Editing a nanobody against anhydro-N-acetylmuramic acid kinase

The site on this Eubacteriales protein, annotated as anhydro-N-acetylmuramic acid kinase, posed a mixed chemical problem. Its helices, strands and loops placed aromatic and aliphatic side chains among acidic and basic ones, so a binder had to cover greasy surface without stranding charged groups away from water. All structures and effects on binding described here were computed, not measured.

The target sequence was: MEKIIQTPRLTLRPIRETDFETTYAYTGDLEGTRYMVFLPHKTPDEARKFLRAAAREWAKPHPGYFEFAVLLQGQHIGGVALTLCEEDGTSELGWILRRDHWGKGYATEAAQALVGFAREIGIQKLIAHCDHRNTGSYRVMEHLGMTLEKTGVRPYQEAGAPVAEYQYALTL

The starting nanobody, 116 residues long, was: EVQLVESGGGLVQAGGSLGLSCSASGLTDGANPNGWYRQAPGKQREFVARISSSDRTYYADTVKGRFTISRDNAKNTVYLQMNSLKPEDTAVYYCSSARFLYTAYWGQGTLVTVSS

Numbering ran sequentially along each chain and followed no antibody scheme. In the starting model, the binder's CDR3 made most of the contacts, with others coming from CDR1, CDR2 and the framework. A script chose the edits, and each variant was built on the running best and compared with it.

T to S at position 28: no appreciable change in predicted binding. This CDR1 threonine had no steady contact with the target, and serine, one methyl group smaller, only grazed target A53. The salt bridge from binder R99 to target E57 and the hydrogen bond from binder T103 to target T83 dropped out of the model without evident cost. The starting design remained the running best.

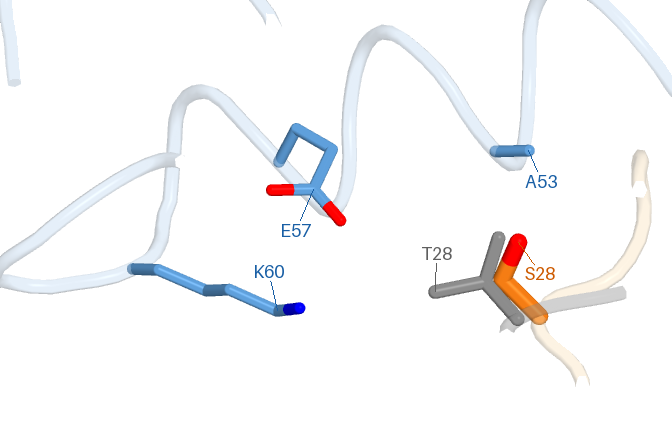
T to S at position 28, with the old side chain in gray, the new one in orange, and target A53, E57 and K60 in blue. These views use one predicted model apiece and draw its polar contacts as dashes; the text goes by what most predictions agree on, which may be fewer bonds.

For the variant with Y to E at position 102, predicted affinity declined steeply. The CDR3 tyrosine had lain against target M36 and the strand residues A81, G94, W95 and I96. With glutamate, the binder could not be placed reliably, so there were no new contacts to interpret. Trading a broad ring for a charge on that largely nonpolar patch was the likely trouble, and the tyrosine stayed.

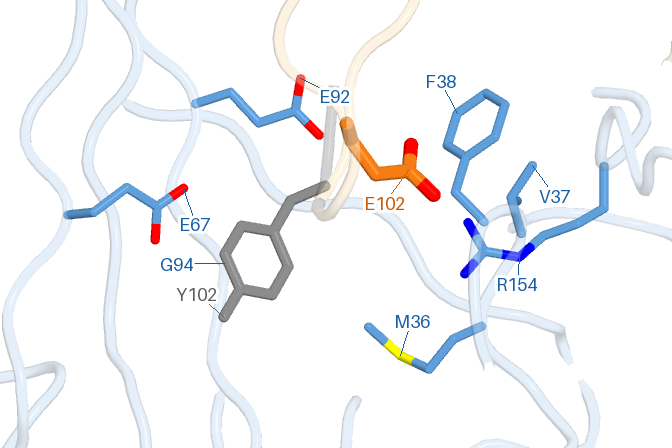
Y to E at position 102, shown with target M36, E67, E92 and G94.

According to the structural model, L to G at position 101 greatly decreased binding to the target. The leucine had packed against target L39 and F50, and the glycine variant gave no trustworthy binding arrangement. Glycine removed the hydrophobic side chain and may also have loosened CDR3. The edit was dropped.

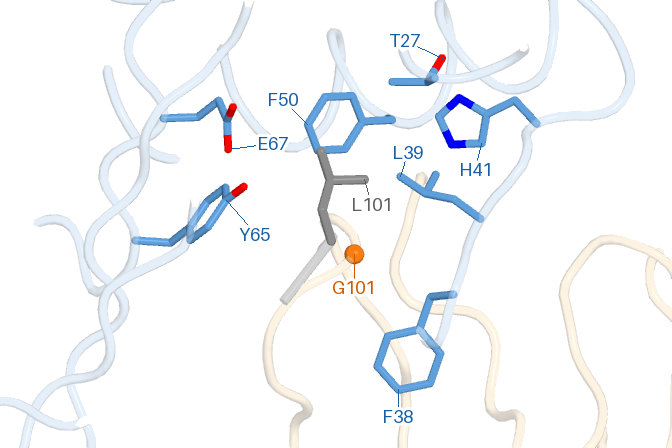
L to G at position 101, shown with target T27, L39, H41 and F50.

R to S at position 50: a better predicted binder. The CDR2 arginine had only brushed target V37 and P155, whereas serine sat against target Q157 and hydrogen-bonded to its backbone. In the binder's framework, Y37 gained a hydrogen bond to the backbone of target Y156, and F47 shifted from target P155 to E158 and A159. Removing a long, charged side chain probably let this target loop settle closer. The variant became the running best.

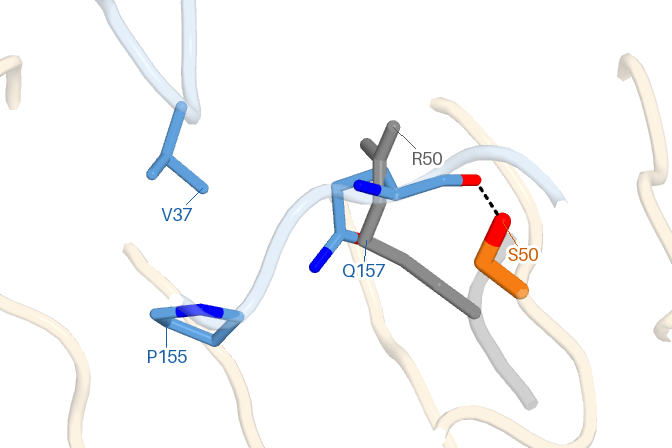
R to S at position 50, shown with target V37, P155 and Q157.

With F to I at position 100, computed affinity declined. The CDR3 phenylalanine had touched target F50, A53, A54 and E57 along a helix, as well as Y65, and isoleucine kept only F50 and Y65. Binder R99 lost its salt bridge to target E57, and binder S53 its hydrogen bond to target E46, although binder Y102 gained one to target E67. Isoleucine seemed to give up helix contact without offering a new interaction of its own, and it was not kept.

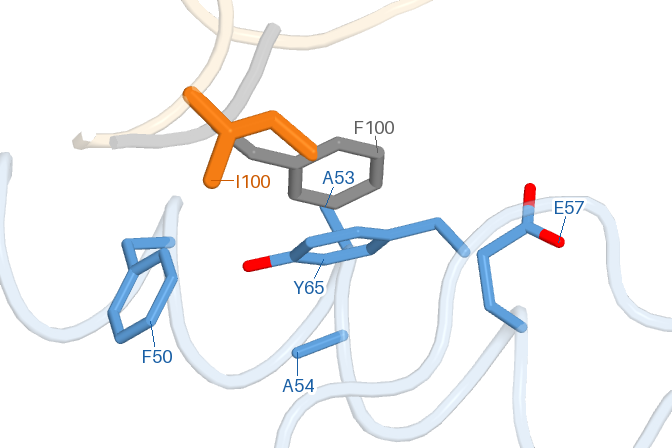
F to I at position 100, shown with target F50, A53, A54, E57 and Y65.

In the model, N to T at position 34 increased binding. Both side chains at this CDR1 position merely skimmed target Q157, so the local contacts did not explain the gain. Elsewhere, binder Q44 met target P162, binder S54 packed against target E46, and binder S53 exchanged its hydrogen bond to E46 for a backbone hydrogen bond with target K49. The effect may have been an indirect adjustment in how the binder sat. T34 joined S50 in the running best.

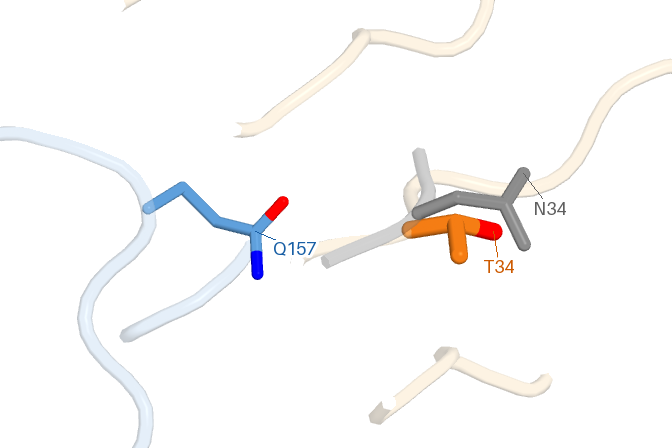
N to T at position 34, shown with target Q157.

Y to F at position 58, Y to A at position 102 and Y to M at position 105: a far worse binder by prediction. Phenylalanine 58 preserved the packing against target E158, and methionine 105 lost only a marginal contact with target T83. Alanine 102 gave up the tyrosine's whole patch and its hydrogen bond to target E67, scarcely reaching target E92 and G94. That loss was the likeliest cause, though the three edits were not separated. None was carried forward.

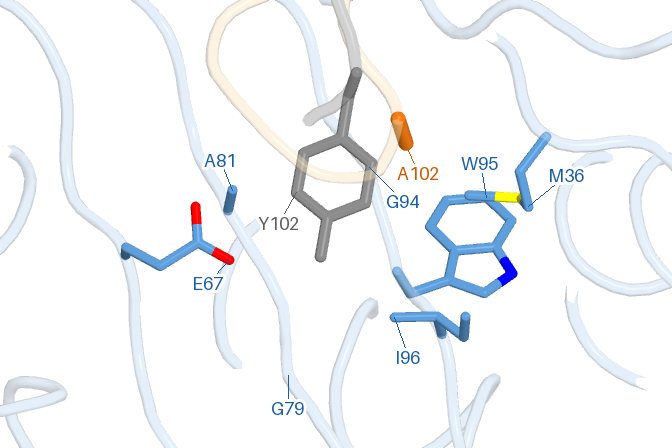
Y to A at position 102, shown with target M36, E67, A81, G94, W95 and I96.

For the variant with L to Y at position 101, expected affinity fell. Tyrosine retained the leucine's contacts with target L39 and F50 and added T27, M36, H41 and I96, while the neighboring binder Y102 picked up packing against target Y65 and E67. Touching more residues evidently did not mean fitting better, perhaps because a rigid ring suited this space less well than a smaller, branched chain. Leucine was retained.

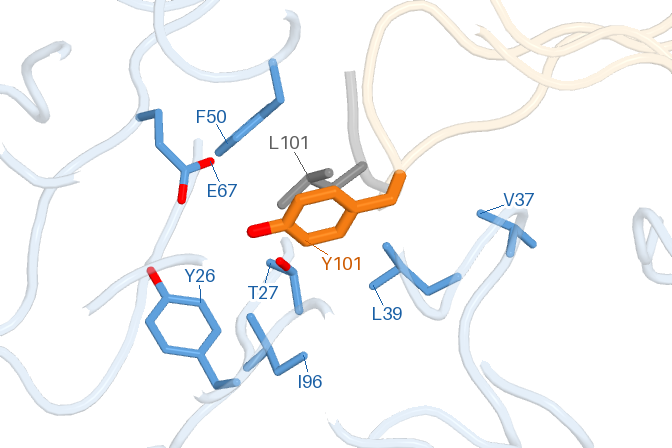
L to Y at position 101, shown with target T27, L39, F50 and I96.

According to the model, D to E at position 29 left binding essentially unaffected. In this comparison both acids made only glancing contact from CDR1 with target R56, so the extra methylene bought nothing apparent. The binder's own R56 came to rest against target K42, but the running best stayed as it was.

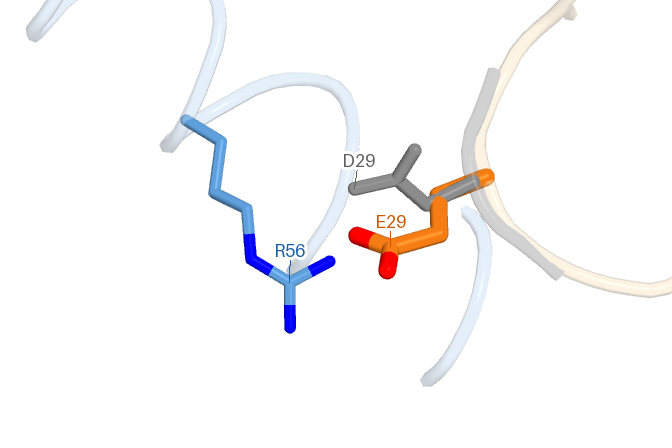
D to E at position 29, shown with target R56.

A to V at position 98, F to N at position 100 and A to V at position 104: a better binder in the prediction. Within CDR3, valine 98 kept the alanine's contact with target F38, while position 104 moved from F38 to target P155. Asparagine 100 surrendered the phenylalanine's helix contacts but stayed against target Y65 and, unlike the earlier isoleucine, formed a hydrogen bond to target T83.

Beyond CDR3, binder D29 gained packing against target A53 and binder S54 a hydrogen bond to target D45. Binder S50 switched its hydrogen bond from the backbone of target Q157 to the side chain, while binder Y37 and F47 let go of target Y156 and A159, respectively. The new polar bonds and the bulkier valines may together have outweighed the missing ring, but no single edit could be credited. All three entered the running best.

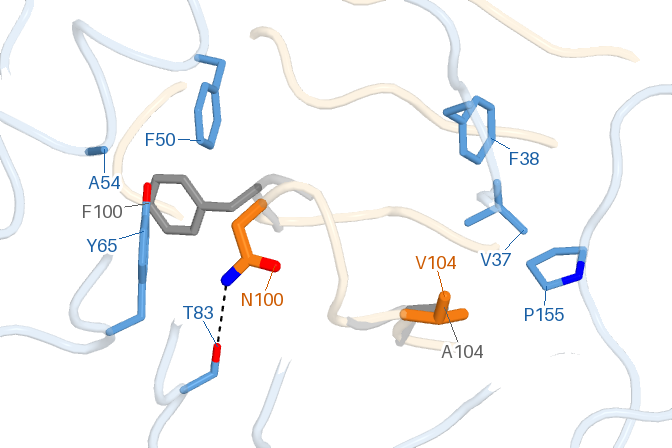
F to N at position 100 and A to V at position 104, shown with target F38, F50, Y65, T83 and P155.

For the variant with A to D at position 31, predicted affinity held steady. The CDR1 alanine had no persistent partner, and aspartate came just within reach of target K49 without forming a salt bridge. Binder S54 gained a hydrogen bond to target E46, while other contacts lapsed, including the bond from binder S50 to target Q157. The edit was not adopted.

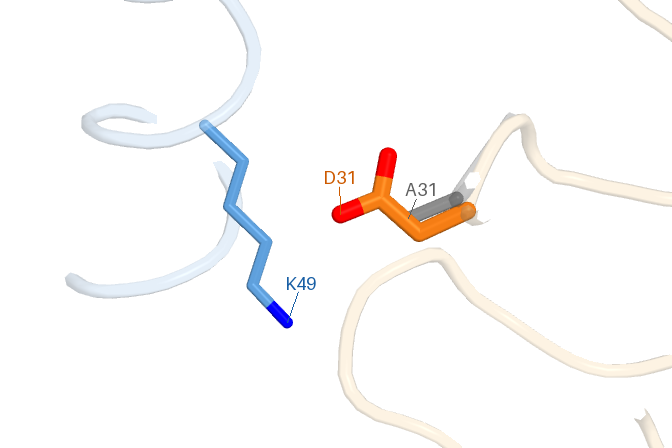
A to D at position 31, shown with target K49.

The model indicated that R to H at position 99 decreased binding. Arginine had formed a salt bridge with target E57 and lain against Y65, despite the nearby positive charge of target K60. Histidine, shorter and mostly neutral, held no steady contact. Binder N100 and T103 also lost their hydrogen bonds to target T83, which suggested that the arginine helped position the surrounding loop. Binder W106 gained a contact with target V153, but the running best kept R99.

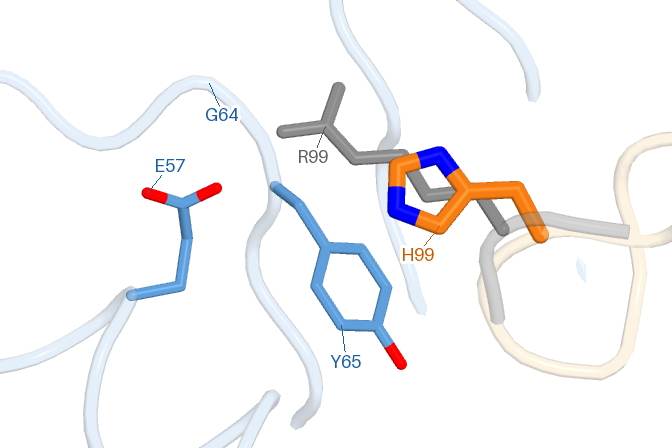
R to H at position 99, shown with target E57, G64 and Y65.

S to I at position 96, N to L at position 100 and T to Y at position 103: a weaker predicted binder. Position 96 remained at the fringe of target P155. Leucine 100 packed against target F50 and Y65 but could not keep the hydrogen bond to T83. Tyrosine 103 covered target T83, C85 and E92 without the threonine's hydrogen bonds to T83 and E92. A few contacts appeared elsewhere, while binder D29 lost its salt bridge to target R56. Exchanging polar bonds for bulk plausibly hurt, though the blame could not be divided, and the set was discarded.

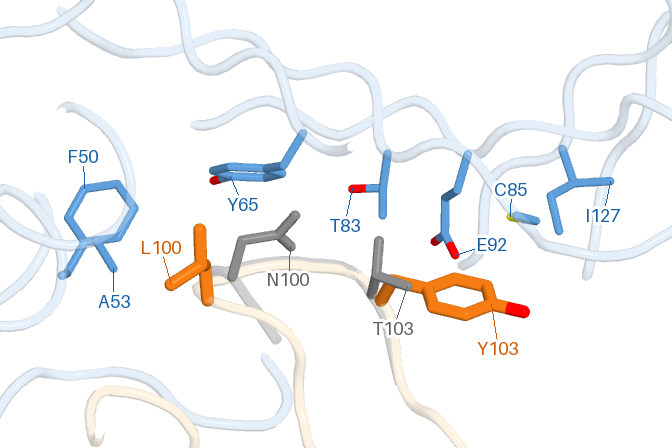
T to Y at position 103 and N to L at position 100, shown with target F50, Y65, T83, C85 and E92.

With L to F at position 101, modelled affinity dropped sharply. Phenylalanine kept the leucine's current partners, target T27, L39 and F50, and added H41. Binder S54 lost its hydrogen bond to target D45, and the contacts around target Q157 rearranged. These changes did not explain the size of the drop, or why it exceeded that with tyrosine. Still, two rings and a glycine had now fared worse than leucine, pointing to a need for a particular size and shape. The running best was unchanged.

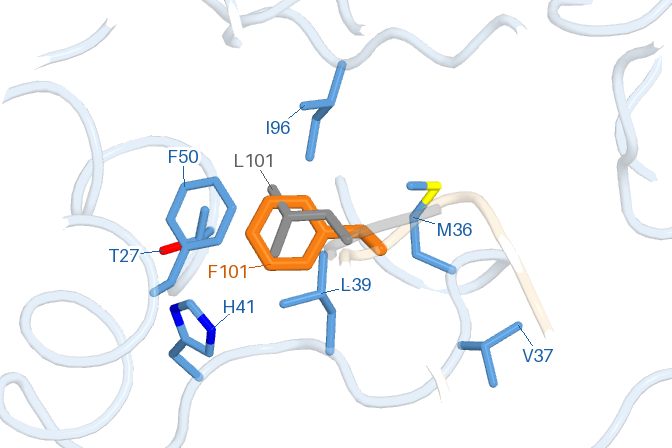
L to F at position 101, shown with target T27, L39, H41 and F50.

According to the structural model, S to N at position 50, S to E at position 52 and Y to F at position 102 together decreased binding. Asparagine 50 still bonded to target Q157 and also touched F38. Serine 52 had hydrogen-bonded to target E46, whereas glutamate made a salt bridge with target K42 but brought its negative charge close to E46. Phenylalanine 102 preserved the nonpolar packing but lost target E67, having no hydroxyl to offer it. Binder S54 also lost its bond to target D45. Charge repulsion or the missing hydroxyl could each have contributed, and the variant was set aside.

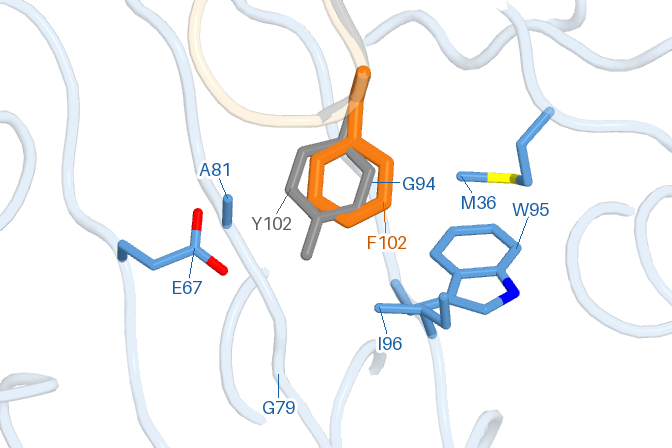
Y to F at position 102, shown with target M36, E67, A81, G94, W95 and I96.

S to N at position 50, on its own: no real change in predicted binding. Asparagine kept the hydrogen bond to target Q157 but not the serine's packing, while binder Y58 came against Q157 and binder W106 against target V153. Either small polar residue seemed acceptable here, so the preceding decline probably involved position 52, position 102 or the combination. Serine stayed.

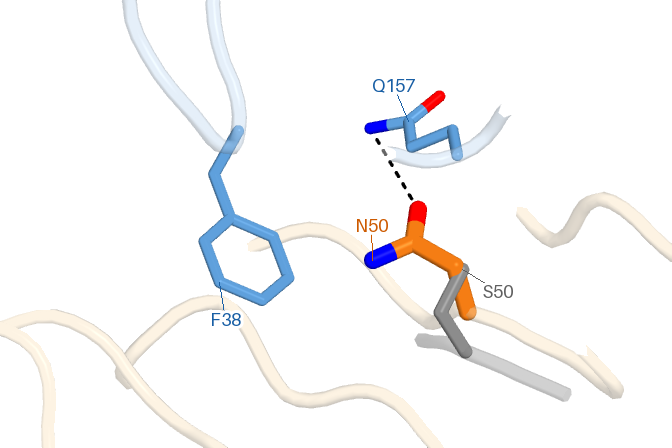
S to N at position 50, shown with target F38 and Q157.

For the variant with D to N at position 29, G to K at position 35 and Y to I at position 102, computed affinity declined. Neutral asparagine 29 lost the salt bridge to target R56 and the packing against A53. Lysine 35 lay against target F38, which glycine had hardly reached, and bonded to the backbone of target V37, while binder S50 lost its hold on target Q157. Isoleucine 102 retained only target G94 from the tyrosine's broad footprint. That matched the other losses at this position, although its share was not isolated. None of the edits was kept.

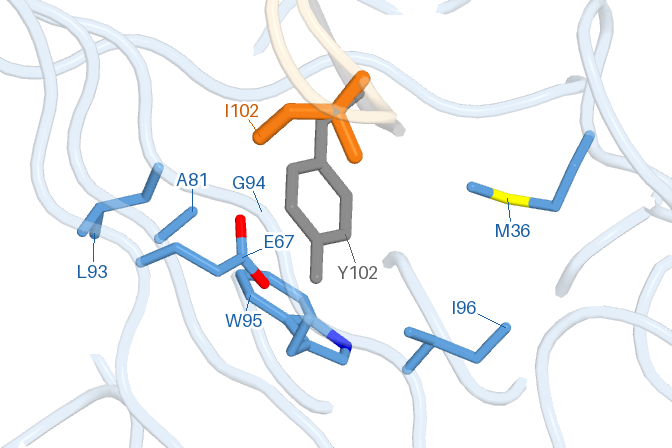
Y to I at position 102, shown with target M36, E67, A81, G94, W95 and I96.

The best design overall therefore carried N to T at position 34, R to S at position 50, A to V at position 98, F to N at position 100 and A to V at position 104. It was predicted to bind far better than the starting nanobody, and its interface was modelled with confidence.

Its sequence was: EVQLVESGGGLVQAGGSLGLSCSASGLTDGANPTGWYRQAPGKQREFVASISSSDRTYYADTVKGRFTISRDNAKNTVYLQMNSLKPEDTAVYYCSSVRNLYTVYWGQGTLVTVSS

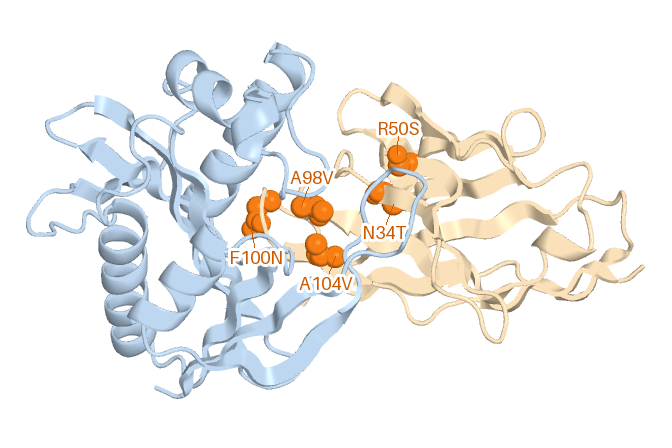
The whole final complex, with the target in pale blue, the binder in pale orange and the side chains that differ from the start as orange spheres.

The predictions favored an interface carried by CDR3. At binder position 102 they preferred tyrosine, with its ring on target M36, A81, G94, W95 and I96 and a hydrogen bond to E67. At 101 they preferred leucine, fitted against target T27, L39 and F50, and at 99 an arginine able to reach target E57. Hydrogen bonds from binder N100 and T103 to the target strands, and valines at 98 and 104 against target F38 and P155, were also favored, though only on the evidence of combined edits. Outside CDR3, the models favored a small polar residue at 50, facing target Q157, and threonine at 34.

The changes to avoid, by these predictions, were glycine or an aromatic ring at 101, histidine at 99, a return to arginine at 50, and loss of the tyrosine at 102, most clearly to an acid. Variants with isoleucine or leucine at 100 also fared worse, while single edits at the peripheral positions 28, 29 and 31 made little difference. Across this site, predicted binding appeared to depend more on matching shape and polar partners than on touching more of the target.